# Antibody variants against a small heat shock protein domain

The target was an SHSP (small heat shock protein) domain-containing protein from Acidobacteriota, and the binder was an antibody Fv.

Target sequence: MPVNRRLRPSQRLWCPAADVYRTNDGWIVKVDLAGVNAEDIEVSLSDRTLVISGVRRDASCGEGVTTYRLEITYSRFEKAIRFPCNIEDAHLARDYRDGLLILHLRRSNTEDCD

Starting design: VH: QVQLQESGPGLVKPSETLSLTCTVSGFSVRSHQLHWVRQAPGKGLEWLGVIRLSGKKYYNTPFTSRLTISVDTSKNQFSLKLSSVTAADTAVYYCAREWDMTLDHWGQGTLVTVSS VL: EIVLTQSPDFQSVTPKEKVTITCRASQSISDRLHWYQQKPDQSPKLLIKEASESVSGIPSRFSGSGSGTDFTLTINSLEAEDAATYYCQQHSSKLVTFGQGTKLEIK

Structure prediction before any mutation:
Amino acid sequence: MPVNRRLRPSQRLWCPAADVYRTNDGWIVKVDLAGVNAEDIEVSLSDRTLVISGVRRDASCGEGVTTYRLEITYSRFEKAIRFPCNIEDAHLARDYRDGLLILHLRRSNTEDCD
Amino acid sequence: QVQLQESGPGLVKPSETLSLTCTVSGFSVRSHQLHWVRQAPGKGLEWLGVIRLSGKKYYNTPFTSRLTISVDTSKNQFSLKLSSVTAADTAVYYCAREWDMTLDHWGQGTLVTVSS
Amino acid sequence: EIVLTQSPDFQSVTPKEKVTITCRASQSISDRLHWYQQKPDQSPKLLIKEASESVSGIPSRFSGSGSGTDFTLTINSLEAEDAATYYCQQHSSKLVTFGQGTKLEIK
Repeated sequence: MPVNRRLRPSQRLWCPAADVYRTNDGWIVKVDLAGVNAEDIEVSLSDRTLVISGVRRDASCGEGVTTYRLEITYSRFEKAIRFPCNIEDAHLARDYRDGLLILHLRRSNTEDCD
Repeated sequence: QVQLQESGPGLVKPSETLSLTCTVSGFSVRSHQLHWVRQAPGKGLEWLGVIRLSGKKYYNTPFTSRLTISVDTSKNQFSLKLSSVTAADTAVYYCAREWDMTLDHWGQGTLVTVSS
Repeated sequence: EIVLTQSPDFQSVTPKEKVTITCRASQSISDRLHWYQQKPDQSPKLLIKEASESVSGIPSRFSGSGSGTDFTLTINSLEAEDAATYYCQQHSSKLVTFGQGTKLEIK
């Protein structure tokens, strides 16, 4: 098991990197979640905010080792993205491949956003 | 592997409440929008309602006063309650997962018969 | 409310023939019309997404076309296993609507 070098409580969250693109009928969000199992990824929409959350578990190294260098964060994660328009009723397509989460948020009616 | 499985009593008496549970695996109930659809014997598909990622619920118009959809995240389940049932509510009930405006995975369906 | 009307309700078909099923929406839904196949005693299965987009695992003999209000599902060279009921579906921002269904039987 890796040794966590953090001195802070387990409340500290990993905040993944993300890219956001605007499309004709919505948005594409790409989130770097390397090492996260698809089943551990949760997505919520509320008002203008998309939250991607979950946990990155360390299952790869265990018995018969001592730590030498630990740089990868194995913890809960959360990424919040605020949009210039309400996305609460957006339709979601998600794809997860090679540790990259791709979300396509689409609105049924196209309207200008702020 | 994505799976959905409906469960509940196969027989319900008129005027009582029909209760069904959909147990899912391979994804979280909090990560997709989730639907109930039914099909009366020999008839077409009838959409009942959805619970959205926001927690908002939308029901097909005839069911707005009788239908409740809920989620239990700890059990990875979502549920249907339909009150005041009649023989017209006899149907196969499906739960389904939404992906990009489609219902890409469906449960196998469970027959519920409303009879005295 | 968006109403989807399929045509025909029923069709008796011969293997190897080309079969066309139509779906008409009561108002424009762009290309946001989806097709499902339901074999007897089975759950529906997604066939075509967004009028014409193929779905993984679906035979290439199934294709779709259309936009706006008029949509078509085509089965090129029908197989006996294609005997089923076919549904079109749309998804507005809040509500879902299915067509009434088109039943195909092998003569």

Numbering is sequential along each chain and follows no antibody scheme. The site on the target centred on two strand segments, Ile41 to Leu45 and His91 to Arg94. Beside them lay an acidic loop carrying Glu88 and Asp89, and the stretch from Arg106 to Asn109. All structures and outcomes were computed rather than measured, so the effects on binding are computational predictions, untested by experiment.

## The acidic loop and the rim of the site

The first mutant changed heavy-chain arginine 52 to glycine and tyrosine 58 to histidine. Arg52 had hydrogen-bonded to the backbone of target Asp89, while Tyr58 lay against that residue and also bonded to it. The mutant ranked worse than the start. It could not be placed reliably on the target, so a weaker modelled hold on Asp89 was only an inference.

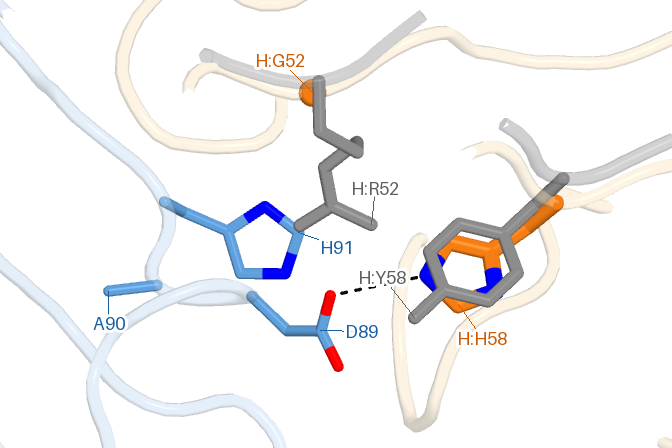
Heavy-chain arginine 52 to glycine and tyrosine 58 to histidine, with old side chains gray, new ones orange, and target Asp89, Ala90 and His91 blue. Each close-up shows one of several predicted models, with close polar atoms joined by dashes; the text counts only contacts that most of the models share.

Heavy-chain histidine 32 to asparagine was paired with heavy-chain leucine 53 to phenylalanine. His32 had rested on target Arg94, and Leu53 on a hydrophobic patch of Val43, Leu45 and Leu92. The pair was predicted to be harmful. Phenylalanine may have been too bulky, but the model was too uncertain to show this.

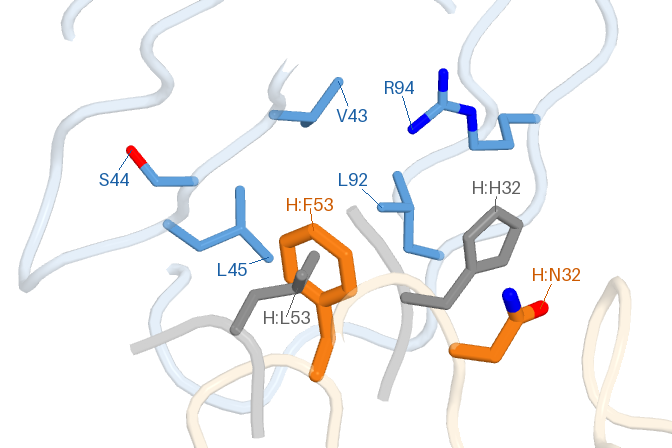
Heavy-chain leucine 53 to phenylalanine and histidine 32 to asparagine, near target Val43, Leu45, Leu92 and Arg94.

Next came heavy-chain tyrosine 58 to glutamate, at the contact with target Asp89, with light-chain arginine 32 to asparagine. Arg32 had bonded to the backbone of target Arg107 while sitting near the positive charge of Arg106. The modelled interface deteriorated, leaving no dependable geometry. Repulsion between glutamate and Asp89 may have contributed.

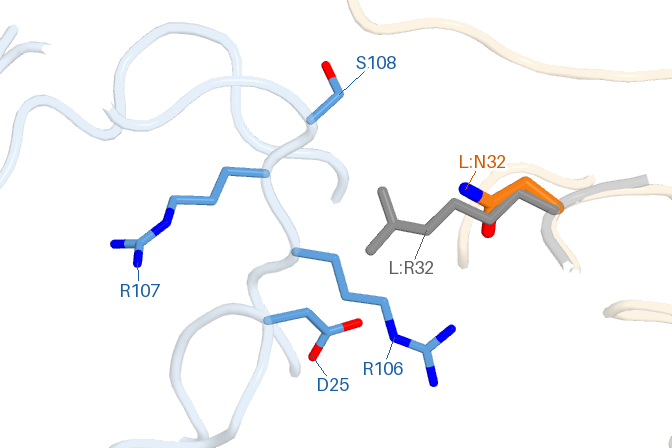
Light-chain arginine 32 to asparagine, beside target Asp25, Arg106, Arg107 and Ser108.

The same partners of target Asp89 and Arg107 were then changed differently: heavy-chain tyrosine 58 to tryptophan and light-chain arginine 32 to serine. This mutant ranked worse, and its placement was uncertain. Both original hydrogen bonds were plausibly at risk, since tryptophan lacks the hydroxyl and serine lacks the reach.

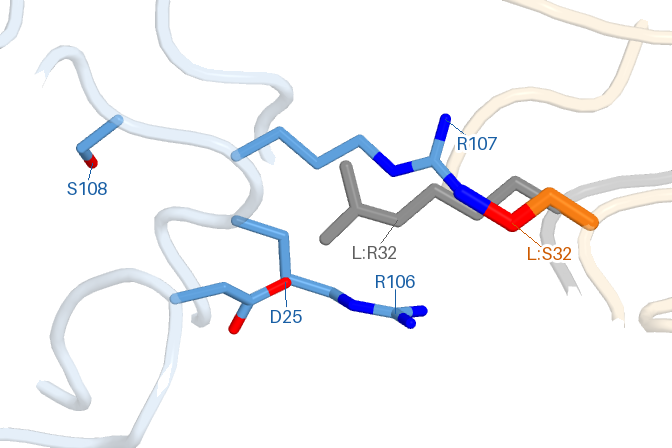
Light-chain arginine 32 to serine, beside target Asp25 and Arg106 to Ser108.

## Around the His91 strand and Arg106

Heavy-chain histidine 32 to glutamine was combined with heavy-chain glutamate 98 to threonine. His32 had leaned on target Arg94, whereas Glu98 only grazed target His91. The combination was predicted to be harmful. With no trustworthy structure, the cause stayed unresolved.

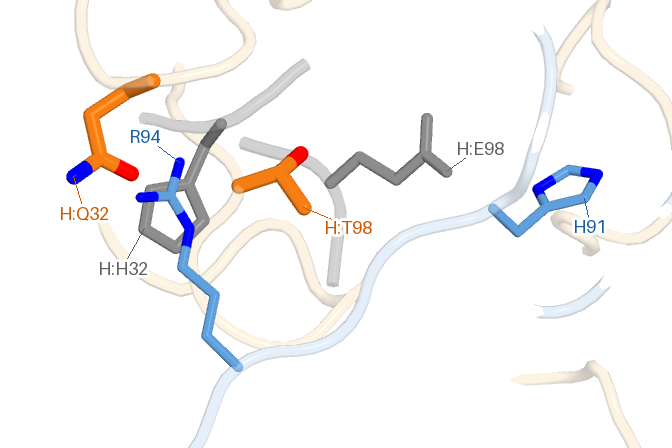
Heavy-chain histidine 32 to glutamine and glutamate 98 to threonine, with target His91 and Arg94.

Another mutant took heavy-chain glycine 26 to glutamate and aspartate 100 to serine. Gly26 had scarcely reached target Glu39. Asp100 had made a backbone-to-backbone hydrogen bond with Leu92, contacted Ala93 and formed a salt bridge with Arg106. The mutant ranked worse and had no clear binding mode. Losing the charge opposite Arg106 was a likely contributor, though it was not tested alone.

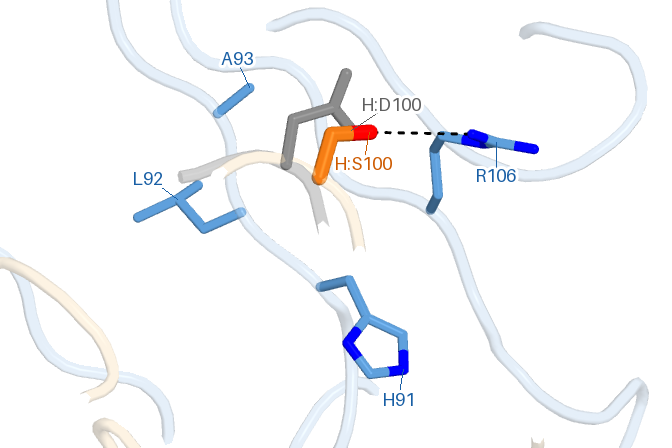
Heavy-chain aspartate 100 to serine, with target His91, Leu92, Ala93 and Arg106.

Heavy-chain tyrosine 58 to asparagine and light-chain glutamate 50 to glutamine altered a hydrogen-bond partner of target Asp89 and a second salt-bridge partner of Arg106, respectively. The modelled interface deteriorated. New contacts could not be read reliably, but a shorter side chain and a neutralized acid could each have been costly.

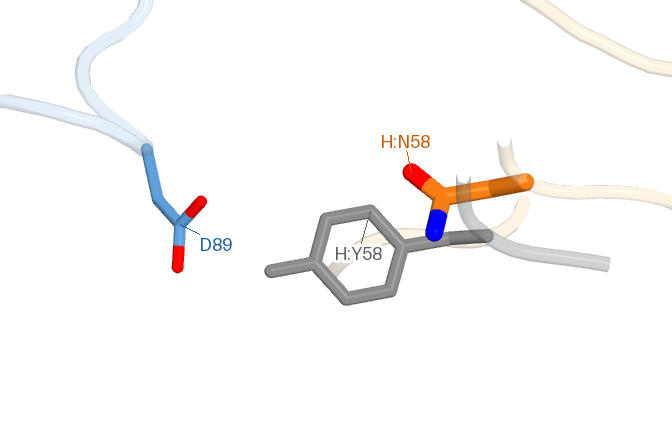
Heavy-chain tyrosine 58 to asparagine, facing target Asp89.

## The hydrophobic patch and the light-chain edge

Heavy-chain leucine 53 to methionine came with light-chain serine 93 to aspartate. Leu53 had covered target Val43, Leu45 and Leu92, and Ser93 had just brushed target His91. Together they were predicted to be harmless, with no advantage, and were not kept. Met53 retained Leu45 and Leu92, while Asp93 contacted Arg107 and hydrogen-bonded to Ser108. Heavy-chain contacts with Arg94 were lost, perhaps offsetting that gain.

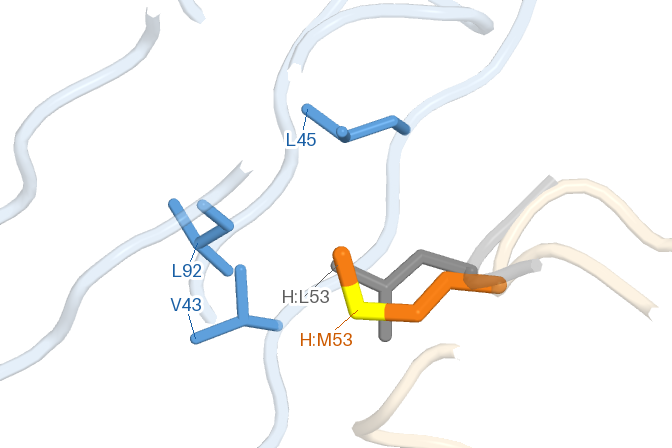
Heavy-chain leucine 53 to methionine, against target Val43, Leu45 and Leu92.

Heavy-chain glutamine 33 to leucine and light-chain serine 93 to histidine replaced residues that had hardly touched target Ala90 and His91, respectively. The ranking was essentially unchanged, and the start remained the current lead. Heavy-chain Ser54 gained a bond to the target Glu88 backbone, but both new side chains stayed peripheral, which probably limited their effect.

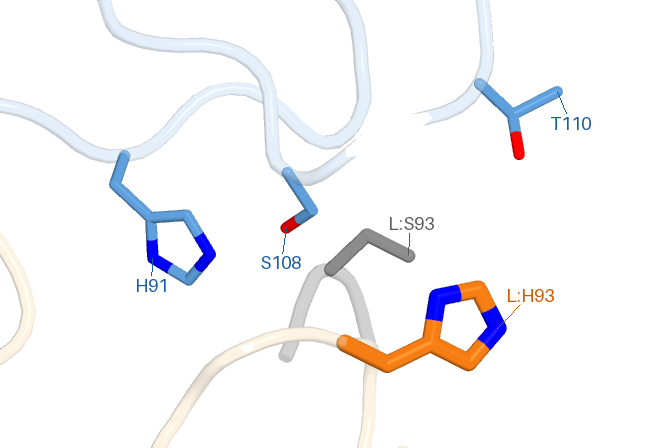
Light-chain serine 93 to histidine, near target His91, Ser108 and Thr110.

Light-chain arginine 32 to asparagine was then made alone, at the residue that bonded to the target Arg107 backbone. It ranked worse, without a reliable placement. The long arginine was apparently worth more than any relief from repulsion by Arg106.

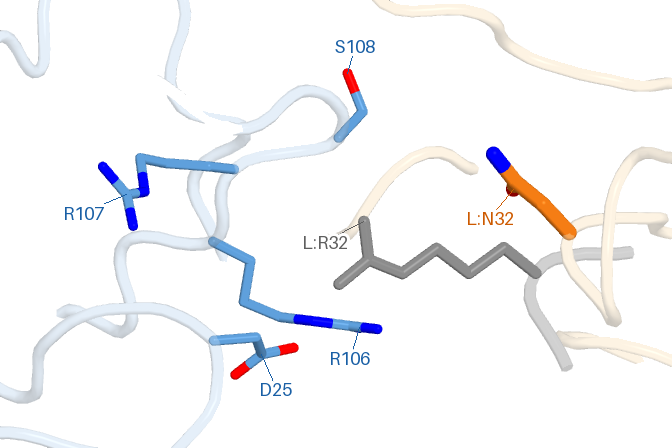
Light-chain arginine 32 to asparagine, with target Asp25, Arg106, Arg107 and Ser108.

## The heavy-chain loops facing Asp89 to Arg94

Heavy-chain arginine 52 to tyrosine replaced a hydrogen-bond donor to the target Asp89 backbone. The modelled interface improved, and this mutant became the current lead. Tyr52 lay against target Asp89 and His91 and bonded to the latter, suggesting that both ring and hydroxyl were useful. Heavy-chain Gln33 and Ser54 gained bonds to the backbones of Ala90 and Glu88, although heavy-chain Ser31 lost its bond to Arg94.

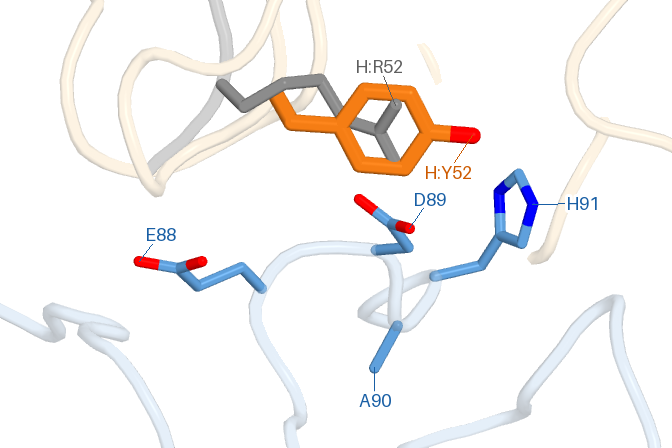
Heavy-chain arginine 52 to tyrosine, beside target Glu88 to His91.

On that lead, heavy-chain glutamine 33 to aspartate changed the residue now bonded to the target Ala90 backbone. The substitution was predicted to be very harmful, and no credible complex emerged. Aspartate is shorter and cannot donate a side-chain hydrogen bond, which may have mattered while that contact was in use.

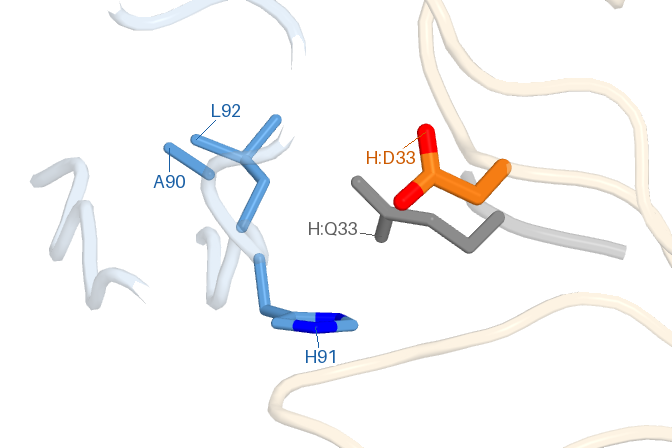
Heavy-chain glutamine 33 to aspartate, near target Ala90, His91 and Leu92.

The next mutant changed heavy-chain serine 31 to asparagine and returned heavy-chain tyrosine 52 to arginine. Ser31 had rested on target Arg94, and Tyr52 on Asp89 and His91. It ranked better and was carried forward. Asn31 bonded to the backbones of Ile41 and Val43 while still touching Arg94. Arg52 formed a salt bridge with Asp89 and bonded to the Asp89 and Ala90 backbones. Only Asn31 now differed from the start, which pointed to its amide's hold on the strand as the source of the gain.

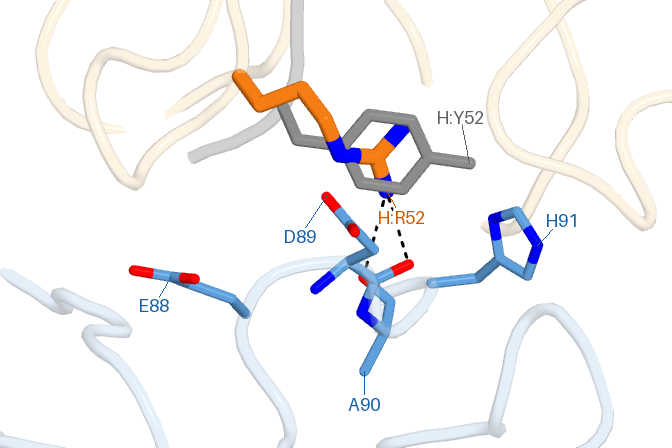
Heavy-chain tyrosine 52 to arginine, beside target Glu88 to His91.

Heavy-chain tryptophan 99 to glutamine was tried with heavy-chain aspartate 100 to asparagine. Both old residues had contacted target Ala93, and Asp100 had also held Leu92 and Arg106. The modelled interface deteriorated sharply. Gln99 bonded to the Arg94 backbone but left Ala93, and Asn100 kept only its Ala93 contact. The loss of aromatic packing, the salt bridge and the Leu92 backbone bond could all have contributed.

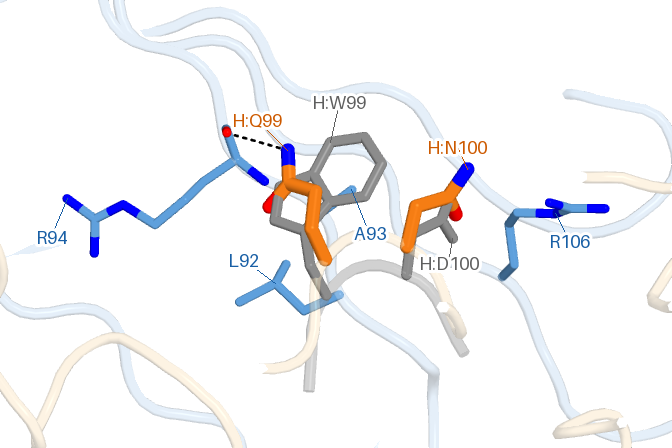
Heavy-chain tryptophan 99 to glutamine and aspartate 100 to asparagine, with target Leu92 to Arg94 and Arg106.

Heavy-chain methionine 101 to glutamine exchanged a side chain lying against target His91. This mutant ranked worse. Gln101 still met His91, but heavy-chain Arg52 lost its Asp89 salt bridge and its Ala90 bond. A polar amide may have been a poorer packing partner than methionine.

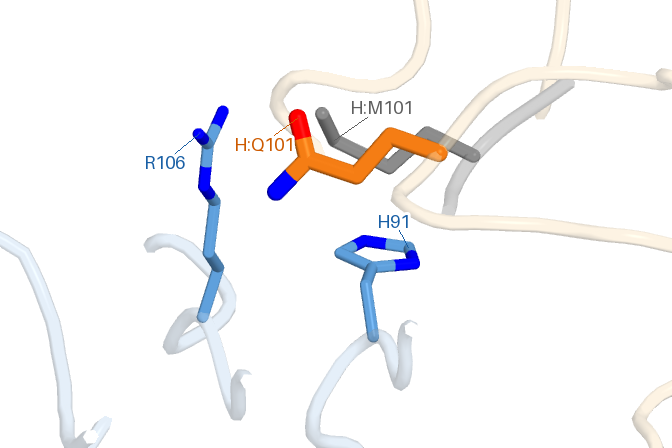
Heavy-chain methionine 101 to glutamine, with target His91 and Arg106.

Heavy-chain histidine 32 to tyrosine was joined by heavy-chain glutamine 33 to aspartate. In the current lead, His32 had no consistent target contact and Gln33 only skimmed Ala90. The pair was predicted to be helpful, and both were kept. Tyr32 settled against target Arg94, an arrangement that suits an aromatic ring, while Asp33 made no lasting contact. Aspartate may have been tolerated here because Gln33 no longer had a hydrogen bond to lose, though the two effects were not separated.

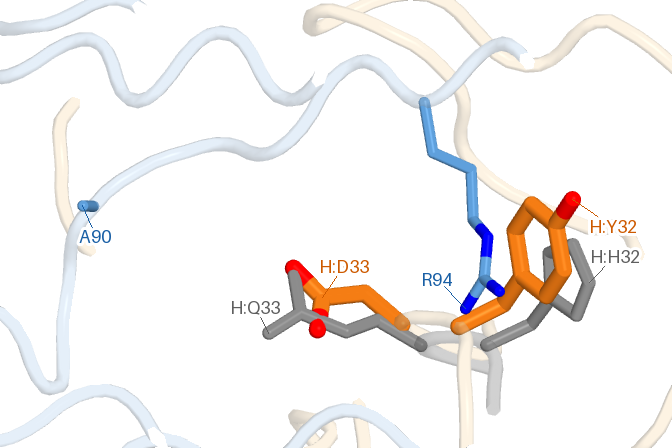
Heavy-chain histidine 32 to tyrosine and glutamine 33 to aspartate, with target Ala90 and Arg94.

## Leu45, His91 and the adjoining loops

Heavy-chain leucine 53 to valine was combined with light-chain histidine 91 to serine. The leucine had contacted target Ser44, Leu45 and Leu92, and the histidine had lain against the target's own His91. The mutant ranked far better and became the current lead. Val53 kept Leu45 and Leu92, while Ser91 made only glancing contacts. Heavy-chain Lys56 gained a salt bridge with Asp89, and heavy-chain Met101 and light-chain Arg32 reached Ser108. Smaller side chains may have let their neighbours settle closer, but neither substitution could be credited alone.

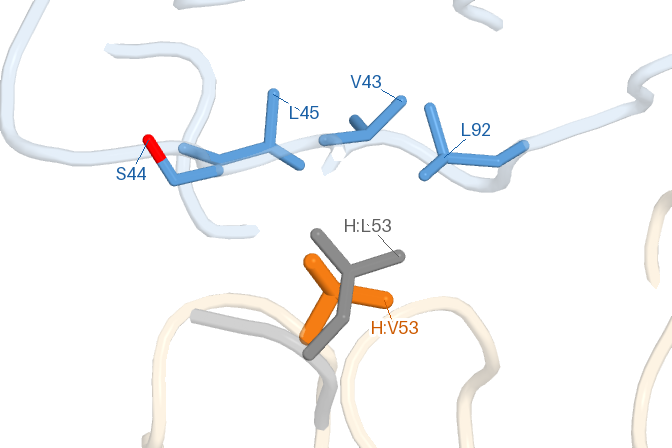
Heavy-chain leucine 53 to valine, against target Val43, Ser44, Leu45 and Leu92.

Heavy-chain arginine 52 to tyrosine was repeated in this background, where Arg52 formed a salt bridge with target Asp89. Here it was predicted to be harmful and was dropped. Tyr52 touched Asp89 without its earlier bond to target His91, and some Ser108 contacts disappeared. The ring apparently offered too little in exchange for the charge pair.

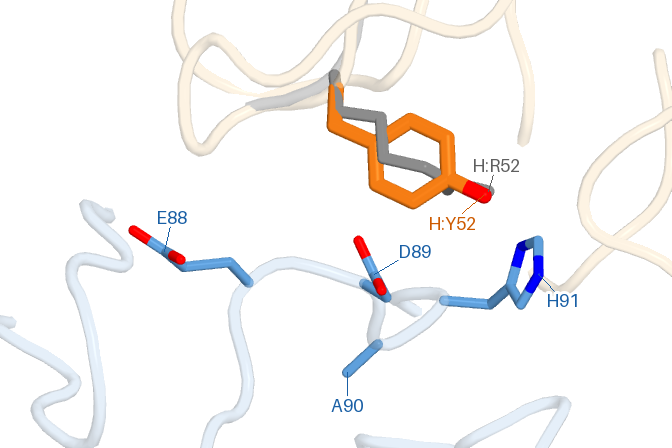
Heavy-chain arginine 52 to tyrosine, with target Glu88, Asp89, Ala90 and His91.

## The whole interface

The best design carried heavy-chain Asn31, Tyr32, Asp33 and Val53, with light-chain Ser91. It ranked far better than the start, and its interface was predicted with confidence.

Final design: VH: QVQLQESGPGLVKPSETLSLTCTVSGFSVRNYDLHWVRQAPGKGLEWLGVIRVSGKKYYNTPFTSRLTISVDTSKNQFSLKLSSVTAADTAVYYCAREWDMTLDHWGQGTLVTVSS VL: EIVLTQSPDFQSVTPKEKVTITCRASQSISDRLHWYQQKPDQSPKLLIKEASESVSGIPSRFSGSGSGTDFTLTINSLEAEDAATYYCQQSSSKLVTFGQGTKLEIK

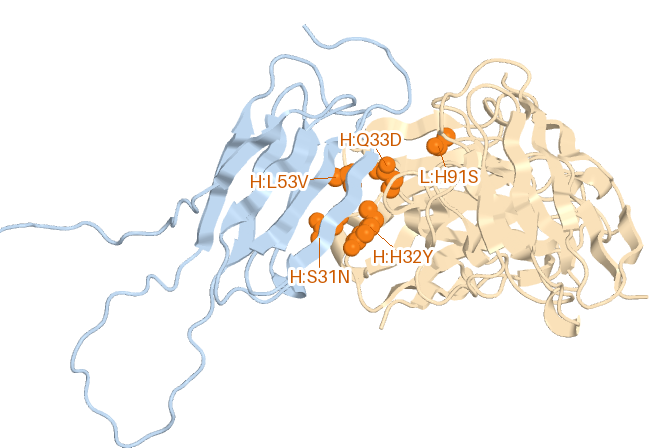
The final complex, with the target pale blue, the binder pale orange and side chains that differ from the start as orange spheres.

Along the target's strands, the predictions favored an amide at heavy-chain position 31 for the Ile41 and Val43 backbones, and a compact hydrophobic residue at heavy-chain 53 for Leu45 and Leu92. The preferred design also set heavy-chain Tyr32, Trp99 and Met101 against target Arg94, Ala93 and His91, respectively.

Around them, the predictions favored complementary charge. Heavy-chain Arg52 and Lys56 and light-chain Lys94 faced target Asp89, supported by a hydrogen bond from heavy-chain Tyr58. Heavy-chain Asp100 and light-chain Glu50 paired with target Arg106, while light-chain Arg32 reached Asp25 and the backbones of Arg107 and Ser108.

Single substitutions argued against asparagine at light-chain 32 and glutamine at heavy-chain 101. Paired substitutions argued, less directly, against neutralizing the acids facing Arg106, replacing heavy-chain Tyr58 or putting a bulky ring at heavy-chain 53. Tyrosine at heavy-chain 52 and aspartate at heavy-chain 33 depended on their surroundings, and were disfavored where they displaced an existing salt bridge or hydrogen bond, respectively.